# An antibody Fv against a Paraburkholderia nickel-binding protein

The binder covers a helical face of a Paraburkholderia nickel-binding protein and the strands and loops beside it. All structures and binding effects described here are computed, not measured.

Target sequence: MSYVVVERSFPTPQSDADLSVVEDRLAACSDLHGIVWKRSVVSIDRMHMICEYEAPDAETVRKVQREGSSVFDHIWSGDVIES

Starting Fv: VH: QVQLQESGPGLVKPSETLSLTCTVSGGPVLSLGYLLGWIRQPPGKGLEWIGSILLSLRTVYNPSLKSRVTISVDTSKNQFSLKMNSMTAADTAVYYCARLLRRGIRRPGGSPDDNNSYWGQGTLVTVSS VL: QSALTQPPSVSGAPGQRVAISCTGSSAYIGRNNLLHWYQQLPRTAPKLLIYGSSNRPSGVPDRFSGSQSGTSASLVITGLQPEDEADYFCQSLRRSTSLSVFGTGTKVTVL

A model of the two together, with the target as the first chain:
């Protein structure tokens, strides 16, 4: 299991409904591939988003994001450092 | 503060359709971090989740009830509704609408009321000839 | 078999500690699910008591605490008060789909 980060940039500010649609579109496929959403951070201007997952690896996350036609800039694995 | 109120008939004949409406006040019916649900409780028994509708308008239903349940939302009236077909005596229960926490939200300086649930007072529906 | 099992009842004297278990399979309790606890006072609607296994909403006294380990979750009431006499339910919410199930419920009696 890896901790995987997805970086997203949007051409227009995203409403709460827009963000909810992105997550819901990915939900079933993520579940099938053992991907668990952990947290997201949305920029104040609503144009940038970081999504964090527990997953088998970054390639599994990339595959699911592409199959769901999701917008992303970068996908990478990392360690969590928290307070 | 967000408040919910159920409305609809208290008596339904066997085989007929139950139709309930929940009116939301003090905030928008659809909000990030929450889902809108229907839950029932037969007298003296536990809680049974019927189904929910999300901000994306996707619905999710209890698999044991899915074939006869429809949940919908009317944002212009700030309401959401339950339809349940083919009612039987086993469906007699108190029916609750609720705005349930789906995901925690943290905002700097956030309100004390963040991350909670909000329930209607419940309405008894009796299925009887 | 119920998906989330709780003891039917627990009791304690005022000031005592009681604990309520909620047990299920990894399909209902684990990293793929959020777990919430509700208090239902007699003839009232449920009230959220604990969310995400261990977090208290505003207004819930710190004598209520929750924890989760493996496929089991626990709600603990310390300093038991007469007003804590109620039914308590756990709820599992699938993180991905929002599919939900409530536990069988526990009646807490204050002696």
């Amino acid at each position: 299991m890896s901790y995987v980060v997805v970086e997203r940039s949007f051409p227009t500010p995203q409403s709460d409904a827009d963000l909810s649609v992105v997550e819901d579109r990915l939900a079933a496929c993520s579940d099938l591939h053992g991907i668990v959403w952990k947290r997201s951070v949305v920029s104040i201007d609503r144009m940038h988003m970081i999504c964090e997952y527990e997953a088998p690896d970054a390639e599994t996350v990339r595959k699911v994001q592409r199959e769901g036609s999701s917008v992303f800039d970068h996908i990478w694995s990392g360690d969590v450092i928290e307070s | 503060q967000v408040q919910l109120q159920e409305s609809g008939p208290g008596l339904v004949k066997p085989s007929e359709t139950l139709s309930l409406t929940c009116t939301v006040s003090g905030g928008p019916v659809l909000s990030l971090g929450y889902l809108l649900g229907w839950i029932r409780q037969p007298p003296g028994k536990g809680l049974e989740w019927i189904g929910s509708i999300l901000l994306s308008l996707r619905t999710v239903y209890n698999p044991s009830l899915k074939s006869r349940v429809t949940i919908s939302v009317d944002t212009s009236k700030n309401q959401f509704s339950l339809k349940m077909n083919s009612m039987t005596a086993a469906d007699t229960a108190v029916y609750y609408c609720a705005r349930l926490l789906r995901r925690g939200i943290r905002r700097p300086g956030g309100s004390p009321d963040d991350n909670n649930s909000y329930w209607g007072q419940g309405t008894l529906v009796t299925v009887s000839s | 078999q119920s998906a989330l099992t709780q003891p039917p009842s627990v009791s304690g004297a005022p000031g005592q500690r009681v604990a309520i278990s909620c047990t299920g399979s990894s399909a209902y309790i684990g990293r793929n699910n959020l777990l919430h606890w509700y208090q239902q006072l007699p003839r009232t609607a449920p009230k959220l008591l604990i969310y995400g296994s261990s977090n208290r909403p505003s207004g819930v006294p710190d004598r209520f605490s929750g924890s989760q380990s493996g496929t089991s979750a626990s709600l603990v009431i310390t300093g038991l008060q007469p007003e804590d006499e109620a039914d308590y339910f756990c709820q599992s919410l699938r993180r991905s789909t929002s599919l939900s199930v409530f536990g069988t419920g526990t009646k807490v009696t204050v002696l």

H: and L: mark the binder's heavy and light chains, numbered sequentially along each; unprefixed residues are the target's. Each step mutates the incumbent, the best design so far.

## 1. H:L55→P/H:S56→Y/H:R102→Q

This variant is predicted to bind less tightly than the incumbent, the starting Fv. In CDR-H2, proline keeps S20 but loses D16 and A17, while tyrosine gives up serine's hydrogen bonds to S20 and D24. In CDR-H3, glutamine forfeits a salt bridge to D24. Any of these could contribute.

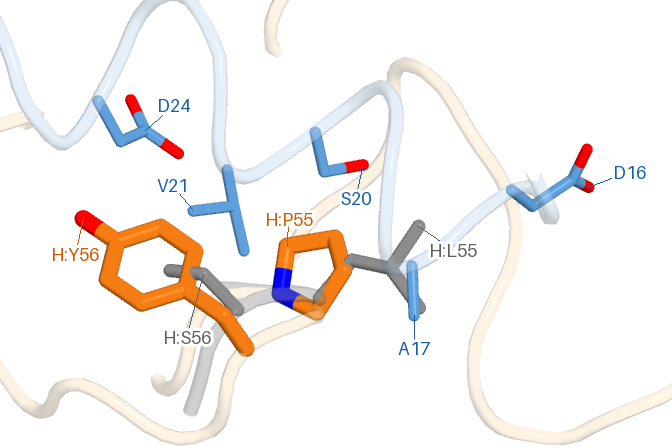
H:L55→P/H:S56→Y beside D16, A17, S20, V21 and D24, with old side chains gray, new ones orange and target residues blue. In every panel, a dashed line is a polar contact in that particular model; only those that persist from model to model count as bonds in the text.

## 2. H:P28→S/H:R102→K/L:R31→E/L:S98→G

Predicted engagement of the target wanes. H:K102 does not retain the D24 salt bridge, and in CDR-L1, L:E31 replaces a bridge to E54 with a like-charge approach. H:28 and L:98 make no lasting contact either way, so the lost ion pairs are the likelier causes.

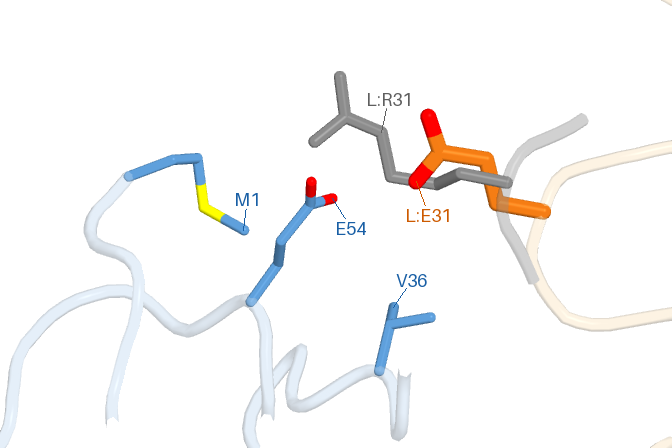
L:R31→E with M1, V36 and E54.

## 3. L:N32→Y/L:R95→K

The model gives this variant a gain in affinity, and it becomes the incumbent. Asparagine only grazes V36, whereas the larger tyrosine lies against G34 and V36. In CDR-L3, lysine stays near the like-charged K38, as arginine did. Added packing is a plausible explanation, although neither mutation is tested alone.

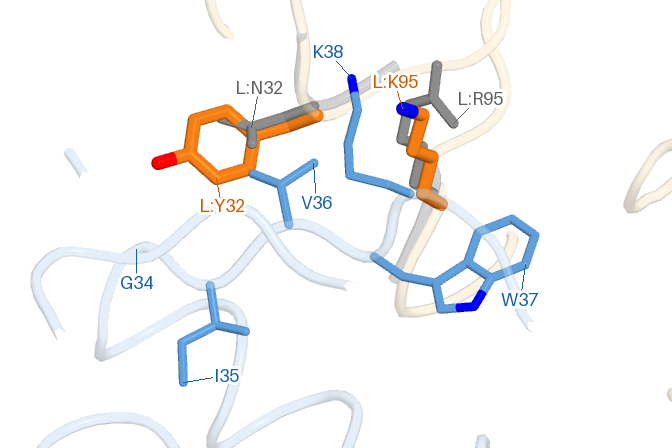
L:N32→Y/L:R95→K with the target segment G34 to K38.

## 4. L:R31→W

Against the incumbent, the computed outcome is negative for binding. Tryptophan contacts both V36 and E54 but cannot form arginine's salt bridge. This single mutation suggests that bulk is no substitute for positive charge here.

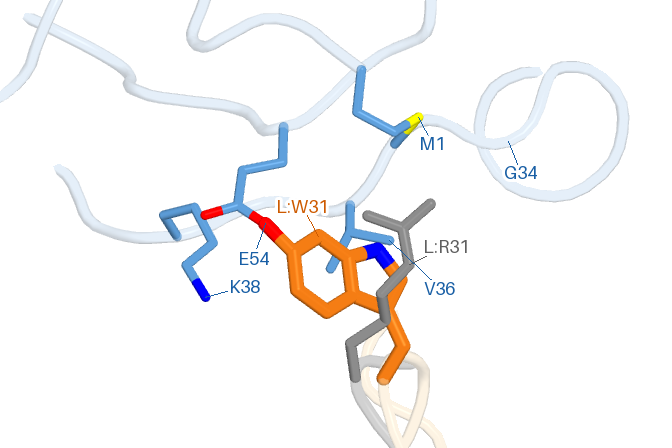
L:R31→W with M1, G34, V36, K38 and E54.

## 5. H:S56→Q

Predicted affinity is lower than the incumbent's. Glutamine still hydrogen-bonds to S20 and D24, but serine's backbone hydrogen bond and packing with S20 disappear. A small residue probably lets CDR-H2 sit closer to the helix.

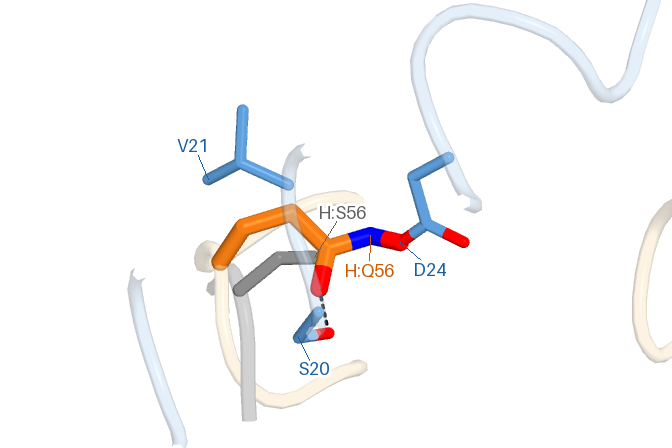
H:S56→Q with S20, V21 and D24.

## 6. H:L55→Y

With this mutation, the binder is expected to grip the target more loosely. Tyrosine covers D16, A17 and S20 just as leucine does, but neighboring H:S56 loses its packing against S20 and V21. The ring may push the loop out of place.

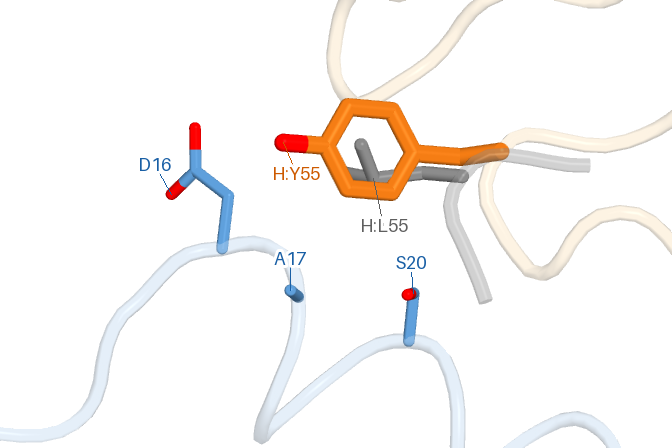
H:L55→Y with D16, A17 and S20.

## 7. H:R58→L/L:S96→V

The modelled complex is far weaker than the incumbent's. Leucine still touches D24 but lacks arginine's hydrogen bond to its backbone. Valine still touches A27 but lacks serine's hydrogen bond to D31. Nonpolar groups appear to suit these aspartates poorly, though the two effects cannot be separated.

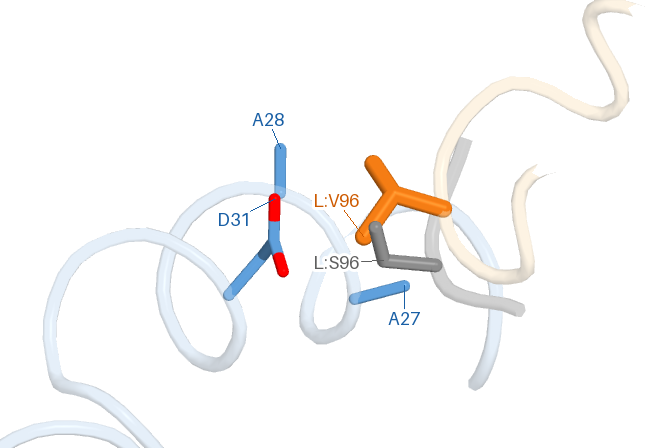
L:S96→V with A27, A28 and D31.

## 8. H:S56→D/L:R31→Q/L:S96→E

Predicted engagement falls sharply. No reliable pose emerges, so the new contacts are unknown. The mutations put carboxylates where serines hydrogen-bonded to D24 and D31, and remove the charge paired with E54, making electrostatic mismatch a reasonable inference.

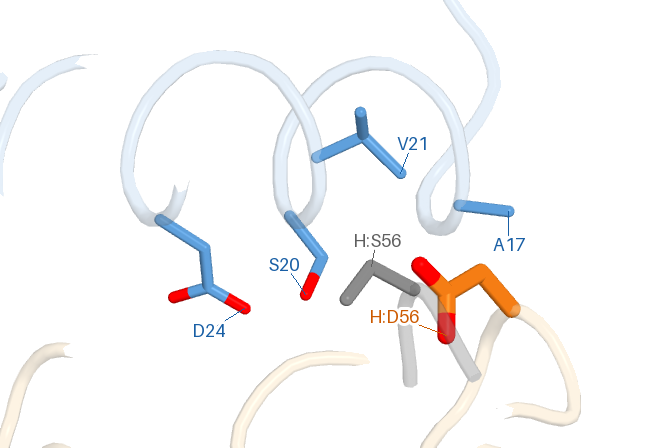
H:S56→D with A17, S20, V21 and D24.

## 9. H:L32→R/H:R58→E/L:R31→L

The prediction is a large loss in affinity, with the binder's placement uncertain. Arginine replaces a CDR-H1 leucine resting on D16, the charge beside D24 turns negative, and E54 loses its partner. The last two changes seem the likelier liabilities, but none is isolated.

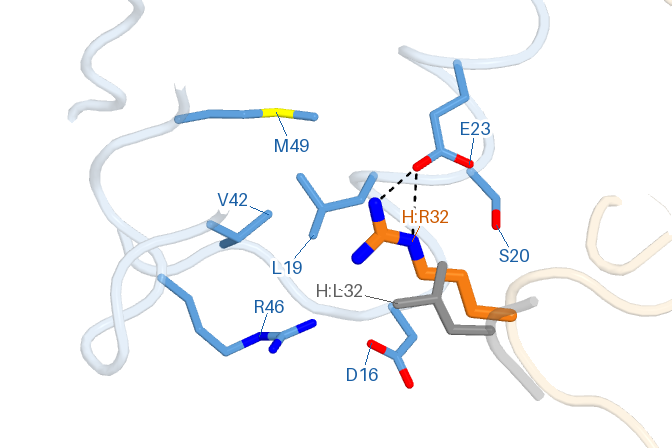
H:L32→R with nearby target residues, including D16, L19, S20 and E23.

## 10. H:R103→Y

The computed effect on binding is positive, and the mutation is carried forward. Arginine forms a salt bridge with E23 and lies against W37. Tyrosine gives up the bridge but keeps W37, and L:K95 gains a hydrogen bond to the W37 backbone. An aromatic partner for this tryptophan, together with the new bond, apparently outweighs the ion pair.

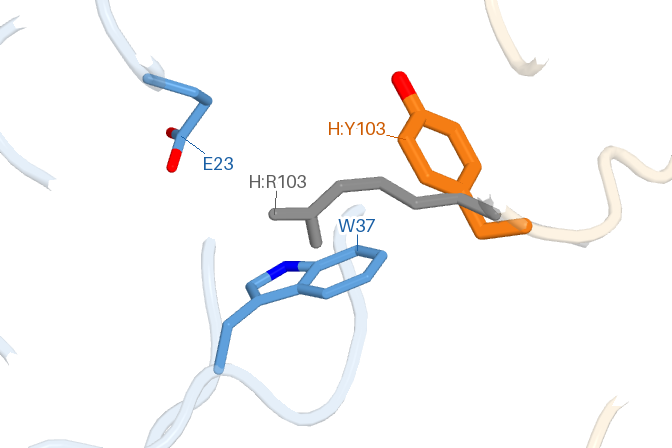
H:R103→Y with E23 and W37.

## 11. H:R58→S/L:R94→K/L:K95→L/L:S96→Q

Predicted affinity is far below the new incumbent's, and no dependable pose is found. The replaced residues supplied salt bridges to D24 (H:R58) and D31 (L:R94), and hydrogen bonds to W37 (L:K95) and D31 (L:S96). Disturbing so many polar contacts may explain the loss.

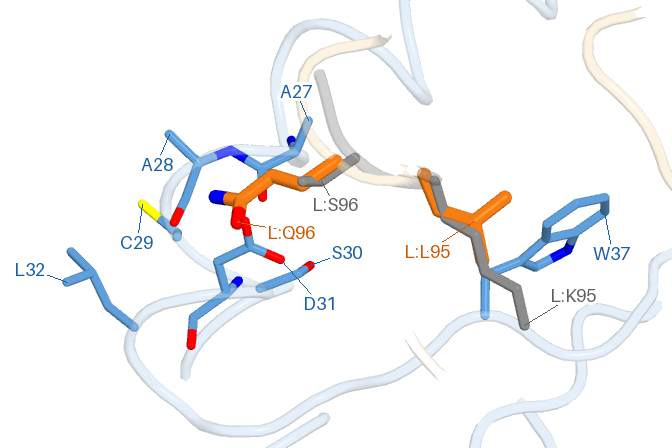
L:K95→L/L:S96→Q, laid onto the earlier design's pose, with A27, D31, W37 and neighbors.

## 12. H:L32→F/H:N115→L/L:R31→E

This variant is expected to hold the target less firmly. Phenylalanine preserves the D16 contact, and H:115 has no stable contact before or after. L:E31 keeps V36 but faces E54 with a like charge, the most evident defect, as suspected in step 2.

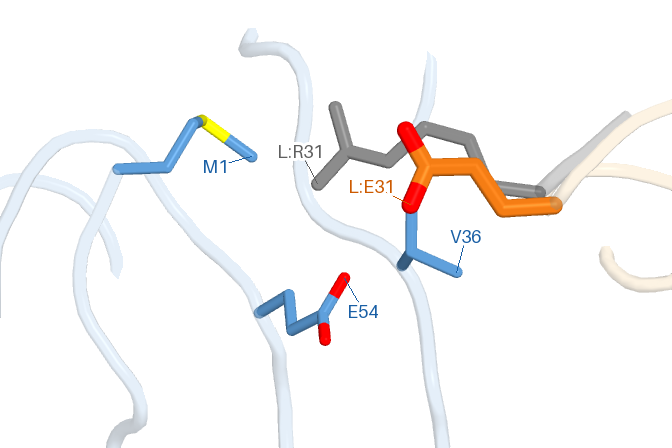
L:R31→E with M1, V36 and E54.

## 13. L:K95→D

The variant is predicted to bind far less tightly. Lysine hydrogen-bonds to the W37 backbone despite lying near K38, so aspartate might seem a better charge match, yet it yields no credible pose. A short carboxylate may be unable to replace that bond, or may be repelled by the largely acidic site.

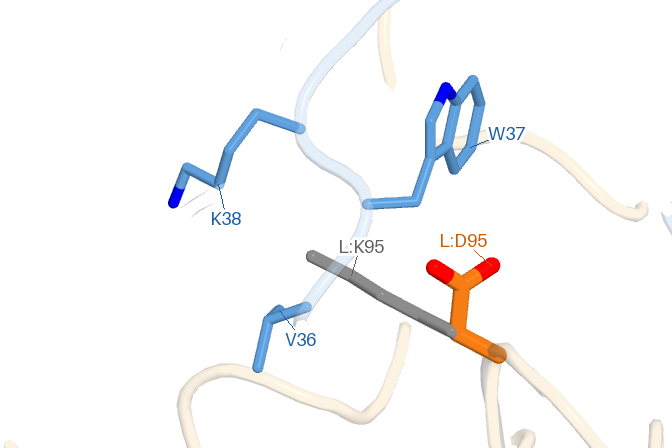
L:K95→D, laid onto the earlier design's pose, with V36, W37 and K38.

## 14. H:L36→S/L:Y32→Q/L:S53→N

Modelled engagement strengthens, and all three mutations are retained. Glutamine trades tyrosine's packing on G34 and V36 for a hydrogen bond to the I35 backbone. Elsewhere, H:L32 gains contact with S20 and L:S96 with D31. H:36 and L:53 make no persistent target contact, so glutamine's amide is the visible candidate, though indirect effects remain possible.

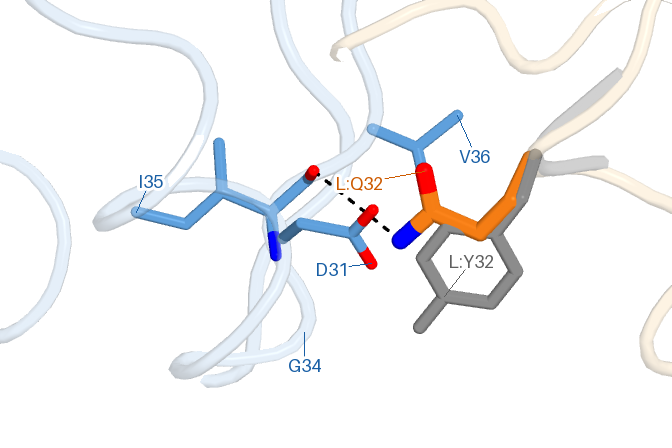
L:Y32→Q with D31, G34, I35 and V36.

## 15. H:I105→V/L:L34→Y/L:N55→K/L:K95→R

The model predicts a gain in affinity, and this variant replaces the incumbent. L:R95 keeps the W37 backbone bond and adds packing on V36, despite nearby K38. L:Y34 only brushes W37, while H:105 and L:55 lack sustained contacts. H:R102 moves its salt bridge from D24 to E23, and H:R107 gains one with D16. Credit cannot be assigned to any one mutation.

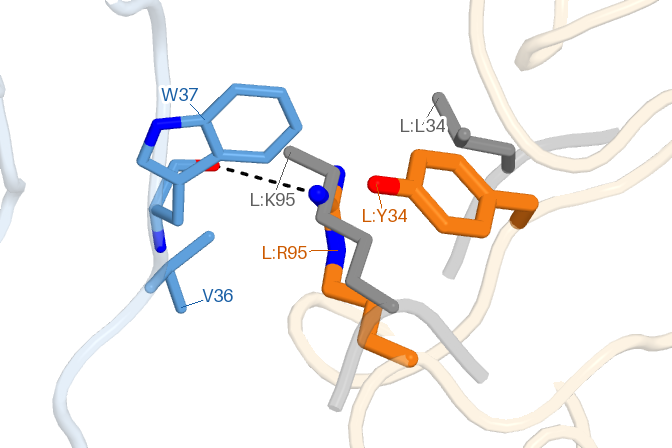
L:L34→Y/L:K95→R with V36 and W37.

## The resulting design

The best design combines steps 3, 10, 14 and 15, with L:95 back at its original arginine. It is predicted to bind far better than the starting Fv, through a confidently modelled interface.

Final Fv: VH: QVQLQESGPGLVKPSETLSLTCTVSGGPVLSLGYLSGWIRQPPGKGLEWIGSILLSLRTVYNPSLKSRVTISVDTSKNQFSLKMNSMTAADTAVYYCARLLRYGVRRPGGSPDDNNSYWGQGTLVTVSS VL: QSALTQPPSVSGAPGQRVAISCTGSSAYIGRQNYLHWYQQLPRTAPKLLIYGNSKRPSGVPDRFSGSQSGTSASLVITGLQPEDEADYFCQSLRRSTSLSVFGTGTKVTVL

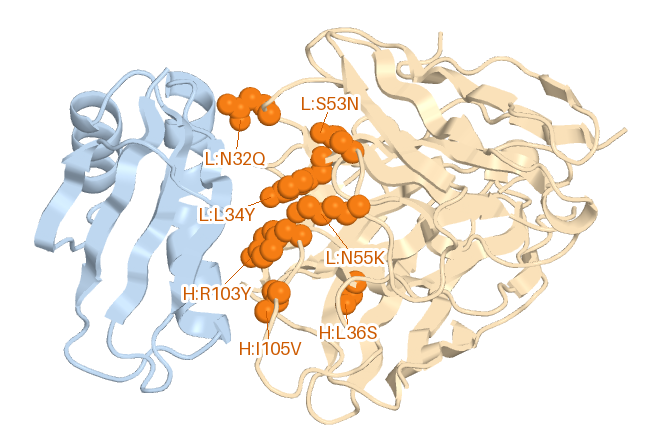
The final complex, with the target pale blue, the binder pale orange and side chains that differ from the start as orange spheres.

## What the target wants

The predictions favor arginines facing the target's acids: H:R58 at D24, H:R102 at E23, H:R107 at D16, L:R94 at D31 and, with the most direct support, L:R31 at E54. Along the helix, they favor leucine at H:55 and small hydrogen-bonding serines at H:56 and L:96, the latter tested only in combinations.

Beside I35 to W37, they favor an aromatic H:103 against W37, which in the final model also hydrogen-bonds to E23. The target backbone here pairs with glutamine at L:32 and a long basic side chain at L:95.

The predictions disfavor enlarging H:55 or H:56, removing the charge at L:31, and placing carboxylates opposite D24, D31 or E54. They also argue against aspartate at L:95, however inviting K38 looks.